Changing an antibody against an Escherichia coli gp53-like protein

Our target is a gp53-like domain-containing protein from Escherichia coli.

Target sequence: MVDATGLKSFLPKRNFAANDFVRIPDVPGGLIIQWGAVEKSIPEGVHNIIFPTPFPNFSLMAMATPSNLTGNNGIDVFSQVGAISNSDVNFFFSWASTAVPADGFRWFALGF

Starting antibody Fv, with each chain numbered sequentially: VH: QVQLQESGPGLVAPSQSLSITCTVSGFSLTNYPVNWVRQPPGKGLEWLGMIGGNGSLSYNSALKSRLSISKDNSKSQVFLKMNSLHTDDTARYYCARILSRYMDYWGQGTTLTVSS VL: DIVLTQSPASLSASVGETVTITCRASGNLYNELAWYQQKQGKSPQLLVYSTDNLADGVPSRFSGSGSGTQYSLKINSLQPEDFGSYYCQHEEDQIWTFGGGTKLEIK

In silico complex, binder last:
């Protein structure tokens, strides 16, 4: 029978950094959710993100959302996922119509 | 157990090229990026470049024109090439495994001497 | 690009003393600062990551602290095996930066 101490060993951590992850349940094979942010001007092209922790088995997906901190209509940026491994991912950023870079981006990834 | 081991030529003449191999064991190169770092005698650590799990590359901007990093995932090998060597390139060259934003395992390093 | 400035460049201390090494950054590191120890003739070894997390096997007499642009490594009750060089390190946008190093010598 699992007591309170045994149950706590499966609970995910409760303190998270701006670039961090959680594993649920916190045992091998648990689902890993990872996230982060880049807080600077983003030129067109490829940007590589190294995950806070490598996925031990599979990286299932990742996505990034360009930041528009001022509501600037000239920030018209698409993001696309490129090459992904268990340890990193490429995001490709391109302008739709103008040469105004995004103010950064936020990303997350799922895997196990 | 995780290990990294560098091997290189030891002594090279100026203007020639360097080729160093990092052989890794205990982990997959698709699961961990690798850094190259050098240390001139009596001096500090200088980052050279990295190769990502997905093959993404980043180089020290001051050295970028002379550096090339590649890998062979199936052979568990990472390669550093440097052209147009100067005597200032004399250093101990390390490869190191990247975990997140730090290096948790380092090779023992290999010494390169550039002299005529 | 971030620049890391370590101080002091060298430091003499006796066994049993407490020392503090600092690392100052040209911009906010968001607590992503690592410390490495390098004993003479050996490879660097990870000591602290993410400001204040001890790597596995690192004695509790080591501690890291800081935020923003100011970070410190503290070594309480120095032991003979603690003498060597110490480096801080930051990574941002796949650019890796080391501090200039601090050589800790026996007095």
């Amino acid at each position: 029978m699992v007591d309170a101490t045994g149950l706590k060993s499966f609970l995910p951590k409760r303190n998270f950094a701006a670039n961090d992850f959680v594993r649920i349940p916190d045992v091998p094979g648990g689902l890993i959710i990872q996230w982060g942010a880049v807080e600077k001007s983003i030129p067109e092209g490829v940007h590589n993100i190294i995950f806070p922790t490598p996925f031990p088995n599979f990286s299932l997906m990742a996505m990034a959302t360009p930041s528009n901190l001022t509501g600037n209509n000239g920030i018209d940026v698409f993001s696309q996922v490129g090459a992904i491994s268990n340890s990193d991912v490429n995001f490709f950023f391109s302008w739709a119509s103008t040469a105004v870079p995004a103010d950064g981006f936020r990303w997350f990834a799922l895997g196990f | 157990q995780v290990q990294l081991q560098e091997s290189g030529p030891g002594l090279v003449a100026p203007s020639q090229s360097l080729s160093i191999t990092c052989t890794v064991s205990g982990f997959s190169l698709t699961n961990y990026p690798v850094n190259w770092v050098r240390q001139p005698p009596g001096k500090g650590l200088e980052w050279l470049g990295m190769i990502g799990g997905n093959g993404s590359l980043s180089y020290n901007s001051a050295l970028k024109s002379r550096l090339s990093i590649s890998k062979d995932n199936s052979k568990s090998q990472v390669f550093l090439k440097m052209n147009s060597l100067h005597t200032d390139d004399t250093a101990r060259y390390y490869c190191a495994r990247i975990l997140s934003r730090y290096m948790d395992y380092w090779g023992q390093g290999t010494t390169l001497t550039v002299s005529s | 690009d971030i620049v890391l400035t370590q101080s002091p460049a060298s430091l003499s201390a006796s066994v049993g003393e407490t020392v503090t090494i600092t690392c100052r950054a040209s911009g906010n590191l968001y607590n992503e600062l690592a410390w490495y120890q390098q004993k003479q003739g050996k490879s660097p070894q990870l000591l602290v990551y993410s400001t204040d997390n001890l790597a596995d096997g690192v004695p509790s007499r080591f501690s890291g602290s800081g935020s923003g642009t100011q970070y410190s490594l503290k070594i309480n009750s120095l032991q003979p095996e603690d003498f060597g060089s110490y480096y801080c390190q930051h990574e941002e946008d796949q650019i890796w930066t080391f501090g200039g190093g601090t050589k800790l010598e026996i007095k």

Every structure and binding outcome here is a computed prediction rather than a measurement.

1. With heavy-chain N31T and S100L, the binder is predicted to hold the target far less firmly. In the parent sequence, N31 in CDR-H1 hydrogen-bonds to target N86, and S100 in CDR-H3 rests against target P52. Threonine has a shorter reach than asparagine, and leucine needs more room than serine. But this candidate has no reliable bound structure, so we cannot say which matters.

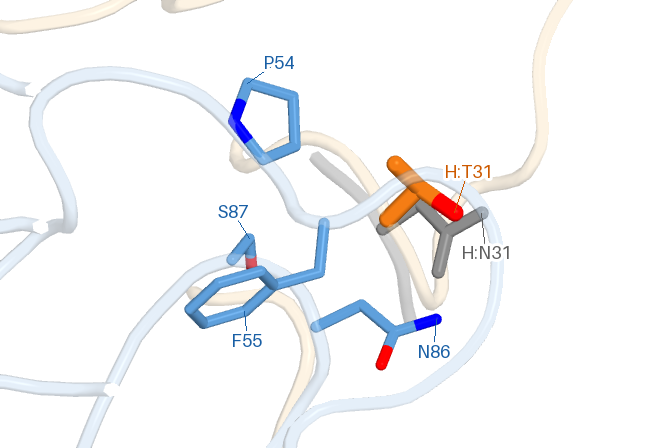
Heavy-chain N31T near target P54, F55, N86 and S87, with the old side chain gray, the new one orange and target residues blue. Throughout, dashed lines are the polar contacts of just the one model drawn; the text counts only contacts that most of the models share.

2. Once we introduce heavy-chain P33Y and S56H, the binder is expected to bind much more loosely. In the parent sequence, P33 in CDR-H1 nestles against target I50 and S87, while S56 in CDR-H2 lies against target N48. Both replacements are larger, and tyrosine also removes proline's restraint on the backbone. Crowding is plausible, though the modelled complex is too uncertain to show it.

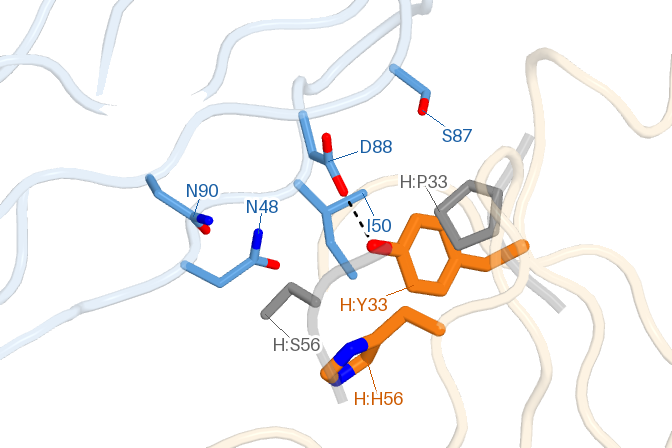
Heavy-chain P33Y and S56H beside target N48, I50, S87, D88 and N90.

3. Next we evaluate heavy-chain R101K with light-chain D93G, and the predicted binding is about as tight as the parent sequence's. R101 in CDR-H3 only grazes target N19, and lysine makes no lasting contact. D93 in CDR-L3 forms a salt bridge with target K40, whereas glycine merely brushes target H47. That bridge seems dispensable here, perhaps because neighboring light-chain E92 offers another negative charge. We keep the parent sequence.

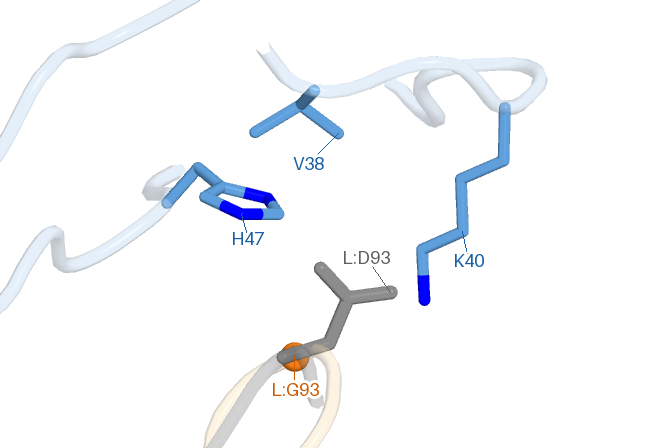
Light-chain D93G with target V38, K40 and H47.

4. Heavy-chain T30Q with light-chain D93K is expected to weaken binding greatly. T30 in CDR-H1 hydrogen-bonds through its backbone to target S85 and S87, and D93 pairs with target K40. We get no trustworthy placement for the candidate. We have just seen the charge at 93 removed without evident cost, but reversing it could repel K40. The longer glutamine might also disturb CDR-H1.

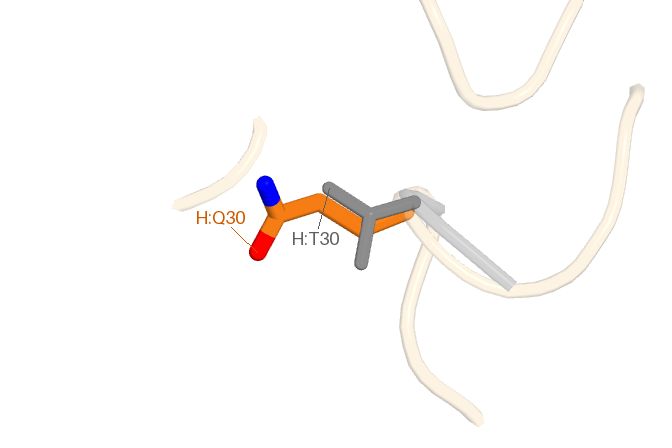
Heavy-chain T30Q, with no target residue near enough to be drawn.

5. With heavy-chain G53L and N54F, the predicted hold on the target is far weaker. In CDR-H2, the backbones of G53 and N54 both hydrogen-bond to target D88. N54 also lies against target A83 and D88, and bonds to the backbone of A83 and to target N90. No dependable complex emerges. Leucine may not fit where glycine sits, and phenylalanine cannot replace an amide's hydrogen bonds.

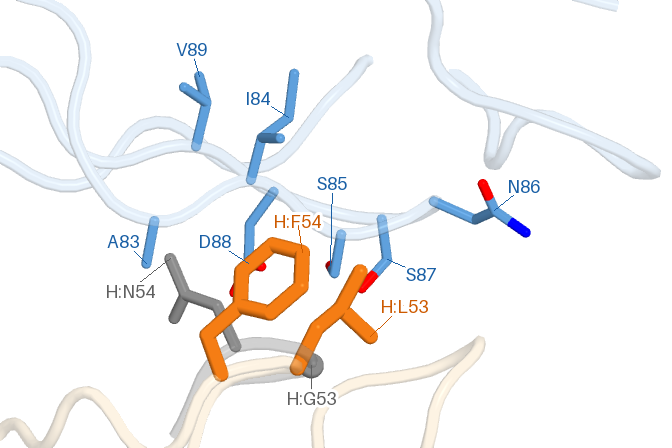
Heavy-chain G53L and N54F laid onto the parent sequence's pose, beside target A83 through V89.

6. Once heavy-chain G53K and R101F are in place, the binder is predicted to bind far more loosely, and its position on the target is unresolved. R101 has only that glancing contact with target N19, while G53 brings its backbone right up to target D88. We might imagine lysine pairing with that aspartate, but it probably lacks the room. We cannot rule out a cost from the phenylalanine.

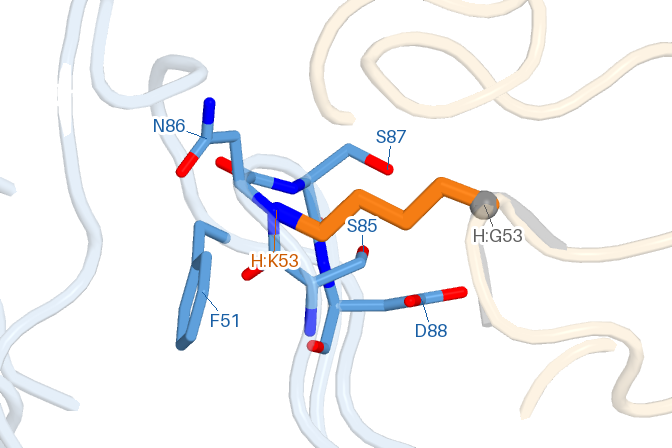
Heavy-chain G53K laid onto the parent sequence's pose, near target F51 and S85 through D88.

7. Now we evaluate heavy-chain N31S with S56F, and the result is a tighter predicted binder than the parent sequence. S31 gives up the hydrogen bond to target N86 and only skims target P54, F55, N86 and S87. Nearby, heavy-chain T30 trades its bond to S87 for a backbone-to-backbone bond with N86. F56 keeps the contact with target N48 and extends to target V46. Covering that nonpolar valine plausibly helps, though either change could contribute. This becomes the parent sequence.

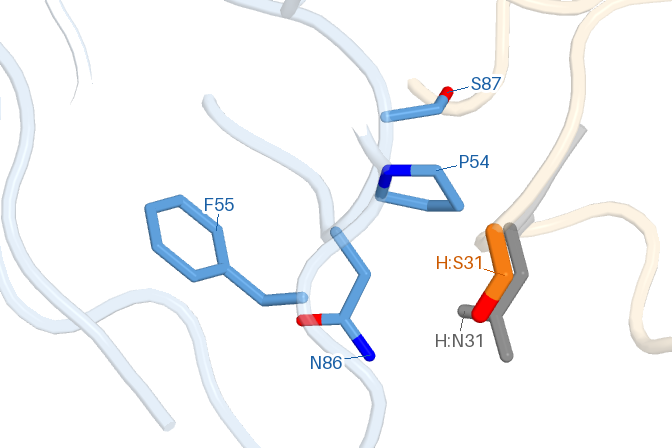
Heavy-chain N31S with target P54, F55, N86 and S87.

8. Heavy-chain G53L with light-chain E92H is expected to weaken binding sharply. In our current parent sequence, the G53 backbone bonds to both target S87 and D88, while E92 in CDR-L3 no longer holds a stable contact. The candidate cannot be placed with confidence. Since leucine replaces the more engaged residue, and also appears in candidate 5, suspicion falls mainly on position 53.

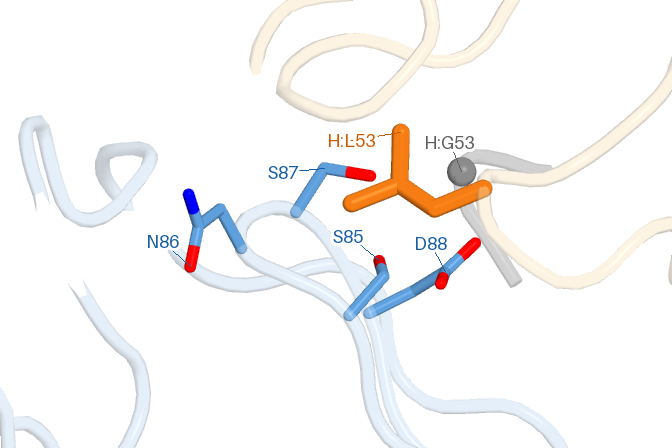
Heavy-chain G53L laid onto the parent sequence's pose, beside target S85 through D88.

9. With heavy-chain Y32W and G53S, the binder is predicted to hold the target much less firmly. W32 in CDR-H1 lies against target P54, as tyrosine does. S53 keeps the backbone bond to target D88, loses the one to target S87, and adds side-chain bonds to target S85 and D88. Yet although heavy-chain S31 gains a bond to S87, heavy-chain T30 lets go of target S85 and N86, and heavy-chain P33 leaves target I50. Either larger residue may be shifting CDR-H1, at a cost the new bonds do not repay.

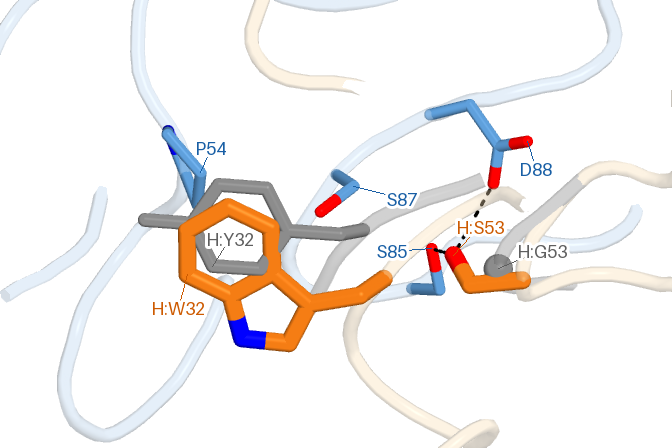
Heavy-chain G53S and Y32W with target P54, S85, S87 and D88.

10. Once we make heavy-chain N54Y and F56V, predicted binding is far looser. In the parent sequence, N54 bonds to target A83, S85, D88 and N90, and F56 covers target V46 and N48. Tyrosine is unlikely to reproduce a compact amide's bonding geometry, and valine offers less surface than phenylalanine. With no credible bound structure, both explanations remain inferences.

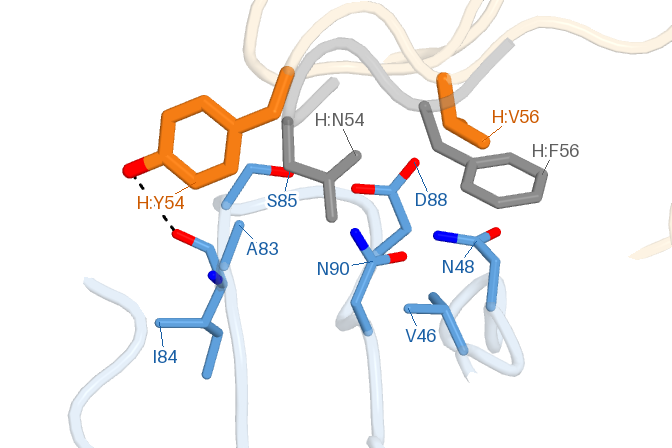
Heavy-chain N54Y and F56V with target V46, N48, A83, I84, S85, D88 and N90.

11. Here we evaluate light-chain E92D with Q94N, and the binder is predicted to be tighter than the parent sequence. Each change shortens a CDR-L3 side chain by one carbon while keeping its chemistry. D92 forms a salt bridge with target K40, where E92 has no stable partner. N94 still lies against target N48, but bonds to its side chain instead of its backbone. Shorter, less flexible side chains may be easier to hold in place. We carry both changes forward.

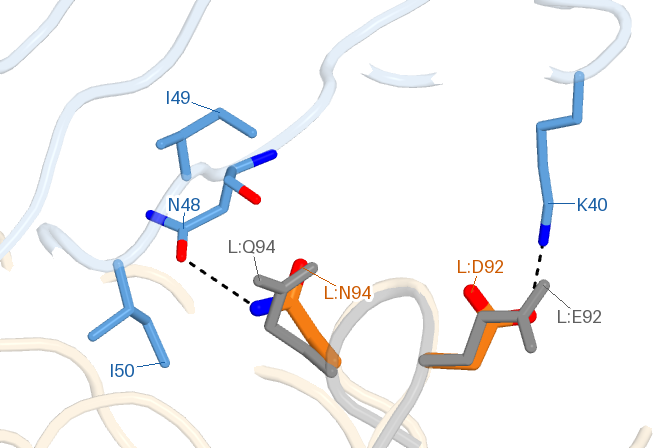
Light-chain Q94N and E92D with target K40, N48, I49 and I50.

12. Heavy-chain S31N with F56S, a return to the starting residues at both positions, is expected to weaken binding. N31 regains its hydrogen bond to target N86 and rests against it, and heavy-chain T30 recovers its bond to target S87. But where F56 now spans target V46, N48 and N90, serine reaches only N48. The ring's broad contact seems to be worth more than the restored bonds.

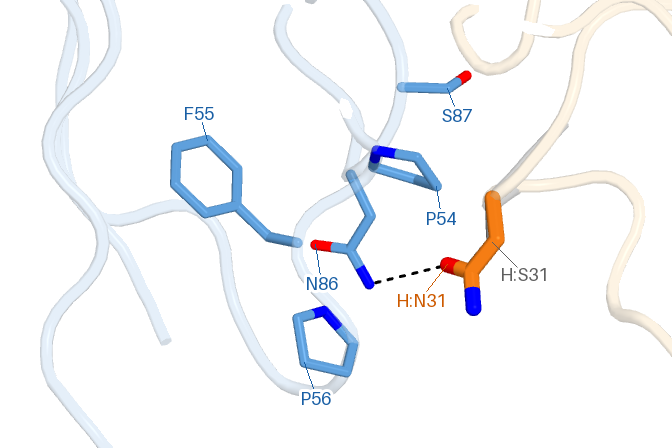
Heavy-chain S31N with target P54, F55, P56, N86 and S87.

13. With heavy-chain N54G and F56T, the modelled hold on the target is far weaker. Of the N54 network, glycine retains only the backbone bond to target S85. T56 hydrogen-bonds to target N48 and N90 but leaves target V46 uncovered. Elsewhere in the heavy chain, I98 gains contact with target I50, but T30 loses target S85 and N86, and L99 loses target P54. So trimming these CDR-H2 side chains appears to unsettle the neighboring loops too.

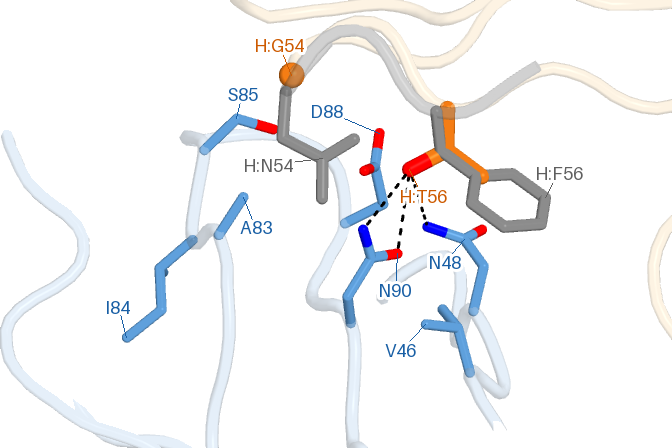
Heavy-chain N54G and F56T with target V46, N48, A83, I84, S85, D88 and N90.

14. Once light-chain D92E and N94H are introduced, the binder is expected to bind more loosely. H94 actually has richer contacts than asparagine, bonding to both the backbone and side chain of target N48 and reaching target I50. E92, however, does not sustain the salt bridge that D92 makes with target K40. That loss is the visible explanation, although histidine could carry a cost of its own.

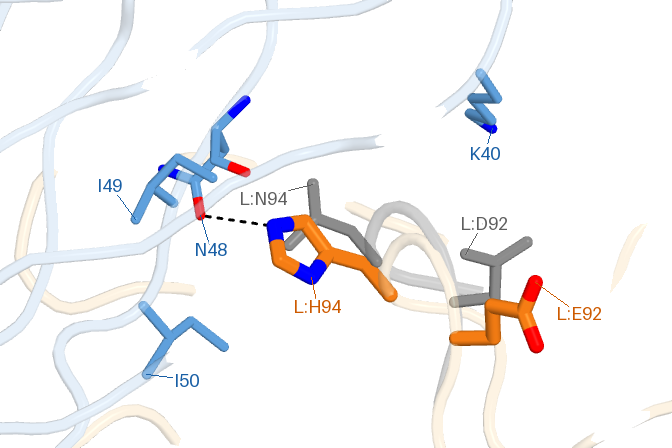
Light-chain N94H and D92E with target K40, N48, I49 and I50.

15. We evaluate heavy-chain F56N with R101H, and get a looser predicted binder than the parent sequence. N56 keeps target N48 but gives up target V46 and N90. H101 loses arginine's faint touch on target N19, and heavy-chain N54 adds a bond to target D88. Because position 101 contributes so little contact, losing the aromatic ring is the likelier cause.

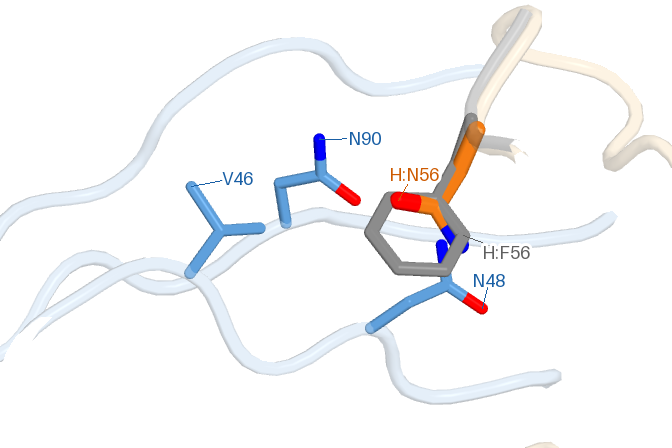
Heavy-chain F56N with target V46, N48 and N90.

16. Heavy-chain Y32L with light-chain D93N is expected to weaken binding. Leucine still meets target P54, but the heavy-chain backbone bonds rearrange: S31 engages target S87, G53 releases it, and T30 releases target S85 and N86. N93 loses aspartate's salt bridge to target K40 and hydrogen bond to target H47, which it now just brushes. Candidate 3 tolerates losing that charge, so position 32 may matter more, though that comparison uses an earlier parent sequence.

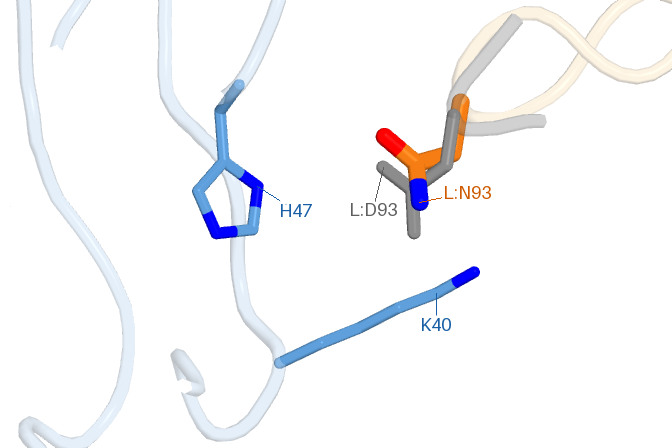
Light-chain D93N with target K40 and H47.

17. With heavy-chain M50T and R101Q, the binder is predicted to hold the target less firmly. M50 in CDR-H2 lies against target I50, a good nonpolar match, and the shorter threonine loses that contact. Q101 no longer grazes target N19. Heavy-chain I98 picks up contact with I50, and heavy-chain N54 gains a bond to target D88, but apparently these do not compensate. The missing methionine is the more plausible cause, and the parent sequence stays.

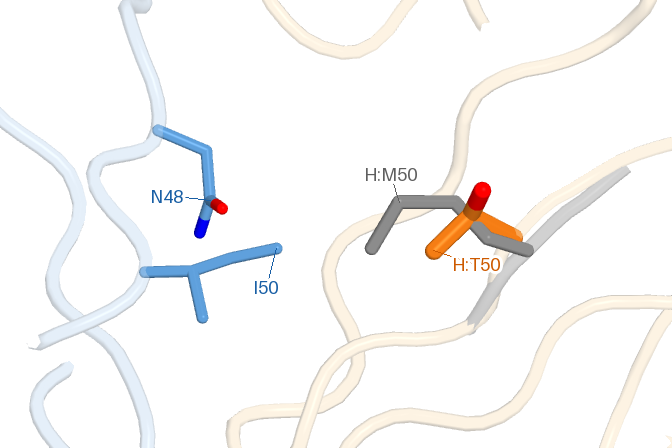
Heavy-chain M50T with target N48 and I50.

Our best design, then, is candidate 11, which carries heavy-chain N31S and S56F with light-chain E92D and Q94N. It is predicted to bind far better than the starting antibody, with a confidently modelled interface.

Final sequence: VH: QVQLQESGPGLVAPSQSLSITCTVSGFSLTSYPVNWVRQPPGKGLEWLGMIGGNGFLSYNSALKSRLSISKDNSKSQVFLKMNSLHTDDTARYYCARILSRYMDYWGQGTTLTVSS VL: DIVLTQSPASLSASVGETVTITCRASGNLYNELAWYQQKQGKSPQLLVYSTDNLADGVPSRFSGSGSGTQYSLKINSLQPEDFGSYYCQHEDDNIWTFGGGTKLEIK

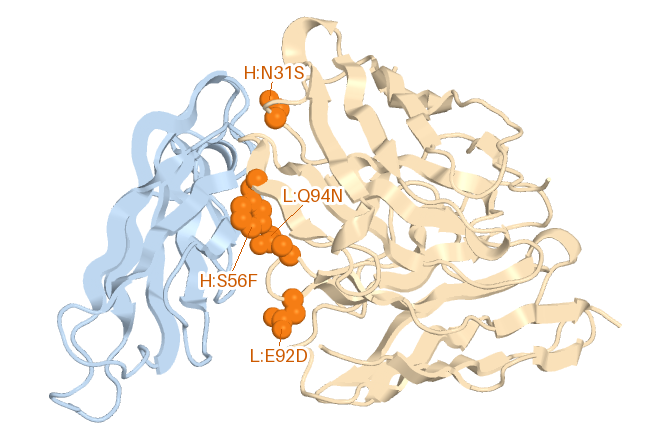
The whole final complex, with the target pale blue, the binder pale orange and the side chains that differ from the start as orange spheres.

So what does this target want? Our changes come in pairs, so preferences at single positions are inferences. Against target A83 through N90, the predictions favor a close, hydrogen-bonded fit: glycine at heavy-chain 53, asparagine at 54, and a CDR-H1 that keeps the T30 backbone against target S85 and N86, with a small serine at 31. Every candidate that replaces G53 or N54 is predicted to bind far worse.

Around that center, the predictions favor covering nonpolar surface. Heavy-chain F56 spreads across target V46, N48 and N90, and heavy-chain M50 and P33 meet target I50. Heavy-chain Y32 and L99 lie against target P54, and heavy-chain S100 against target P52. In the light chain, they favor short polar side chains: aspartate at 92 for target K40, and asparagine at 94 for target N48. Light-chain D93 also engages K40, though its bridge seems less essential, and heavy-chain R101 makes little direct contact.

The predictions argue against added bulk at heavy-chain 53, a larger or smaller replacement for heavy-chain Y32 or N54, and shortening heavy-chain M50 or F56. They also argue against positive charge facing target K40, and against chasing a new hydrogen bond at the expense of the surrounding fit.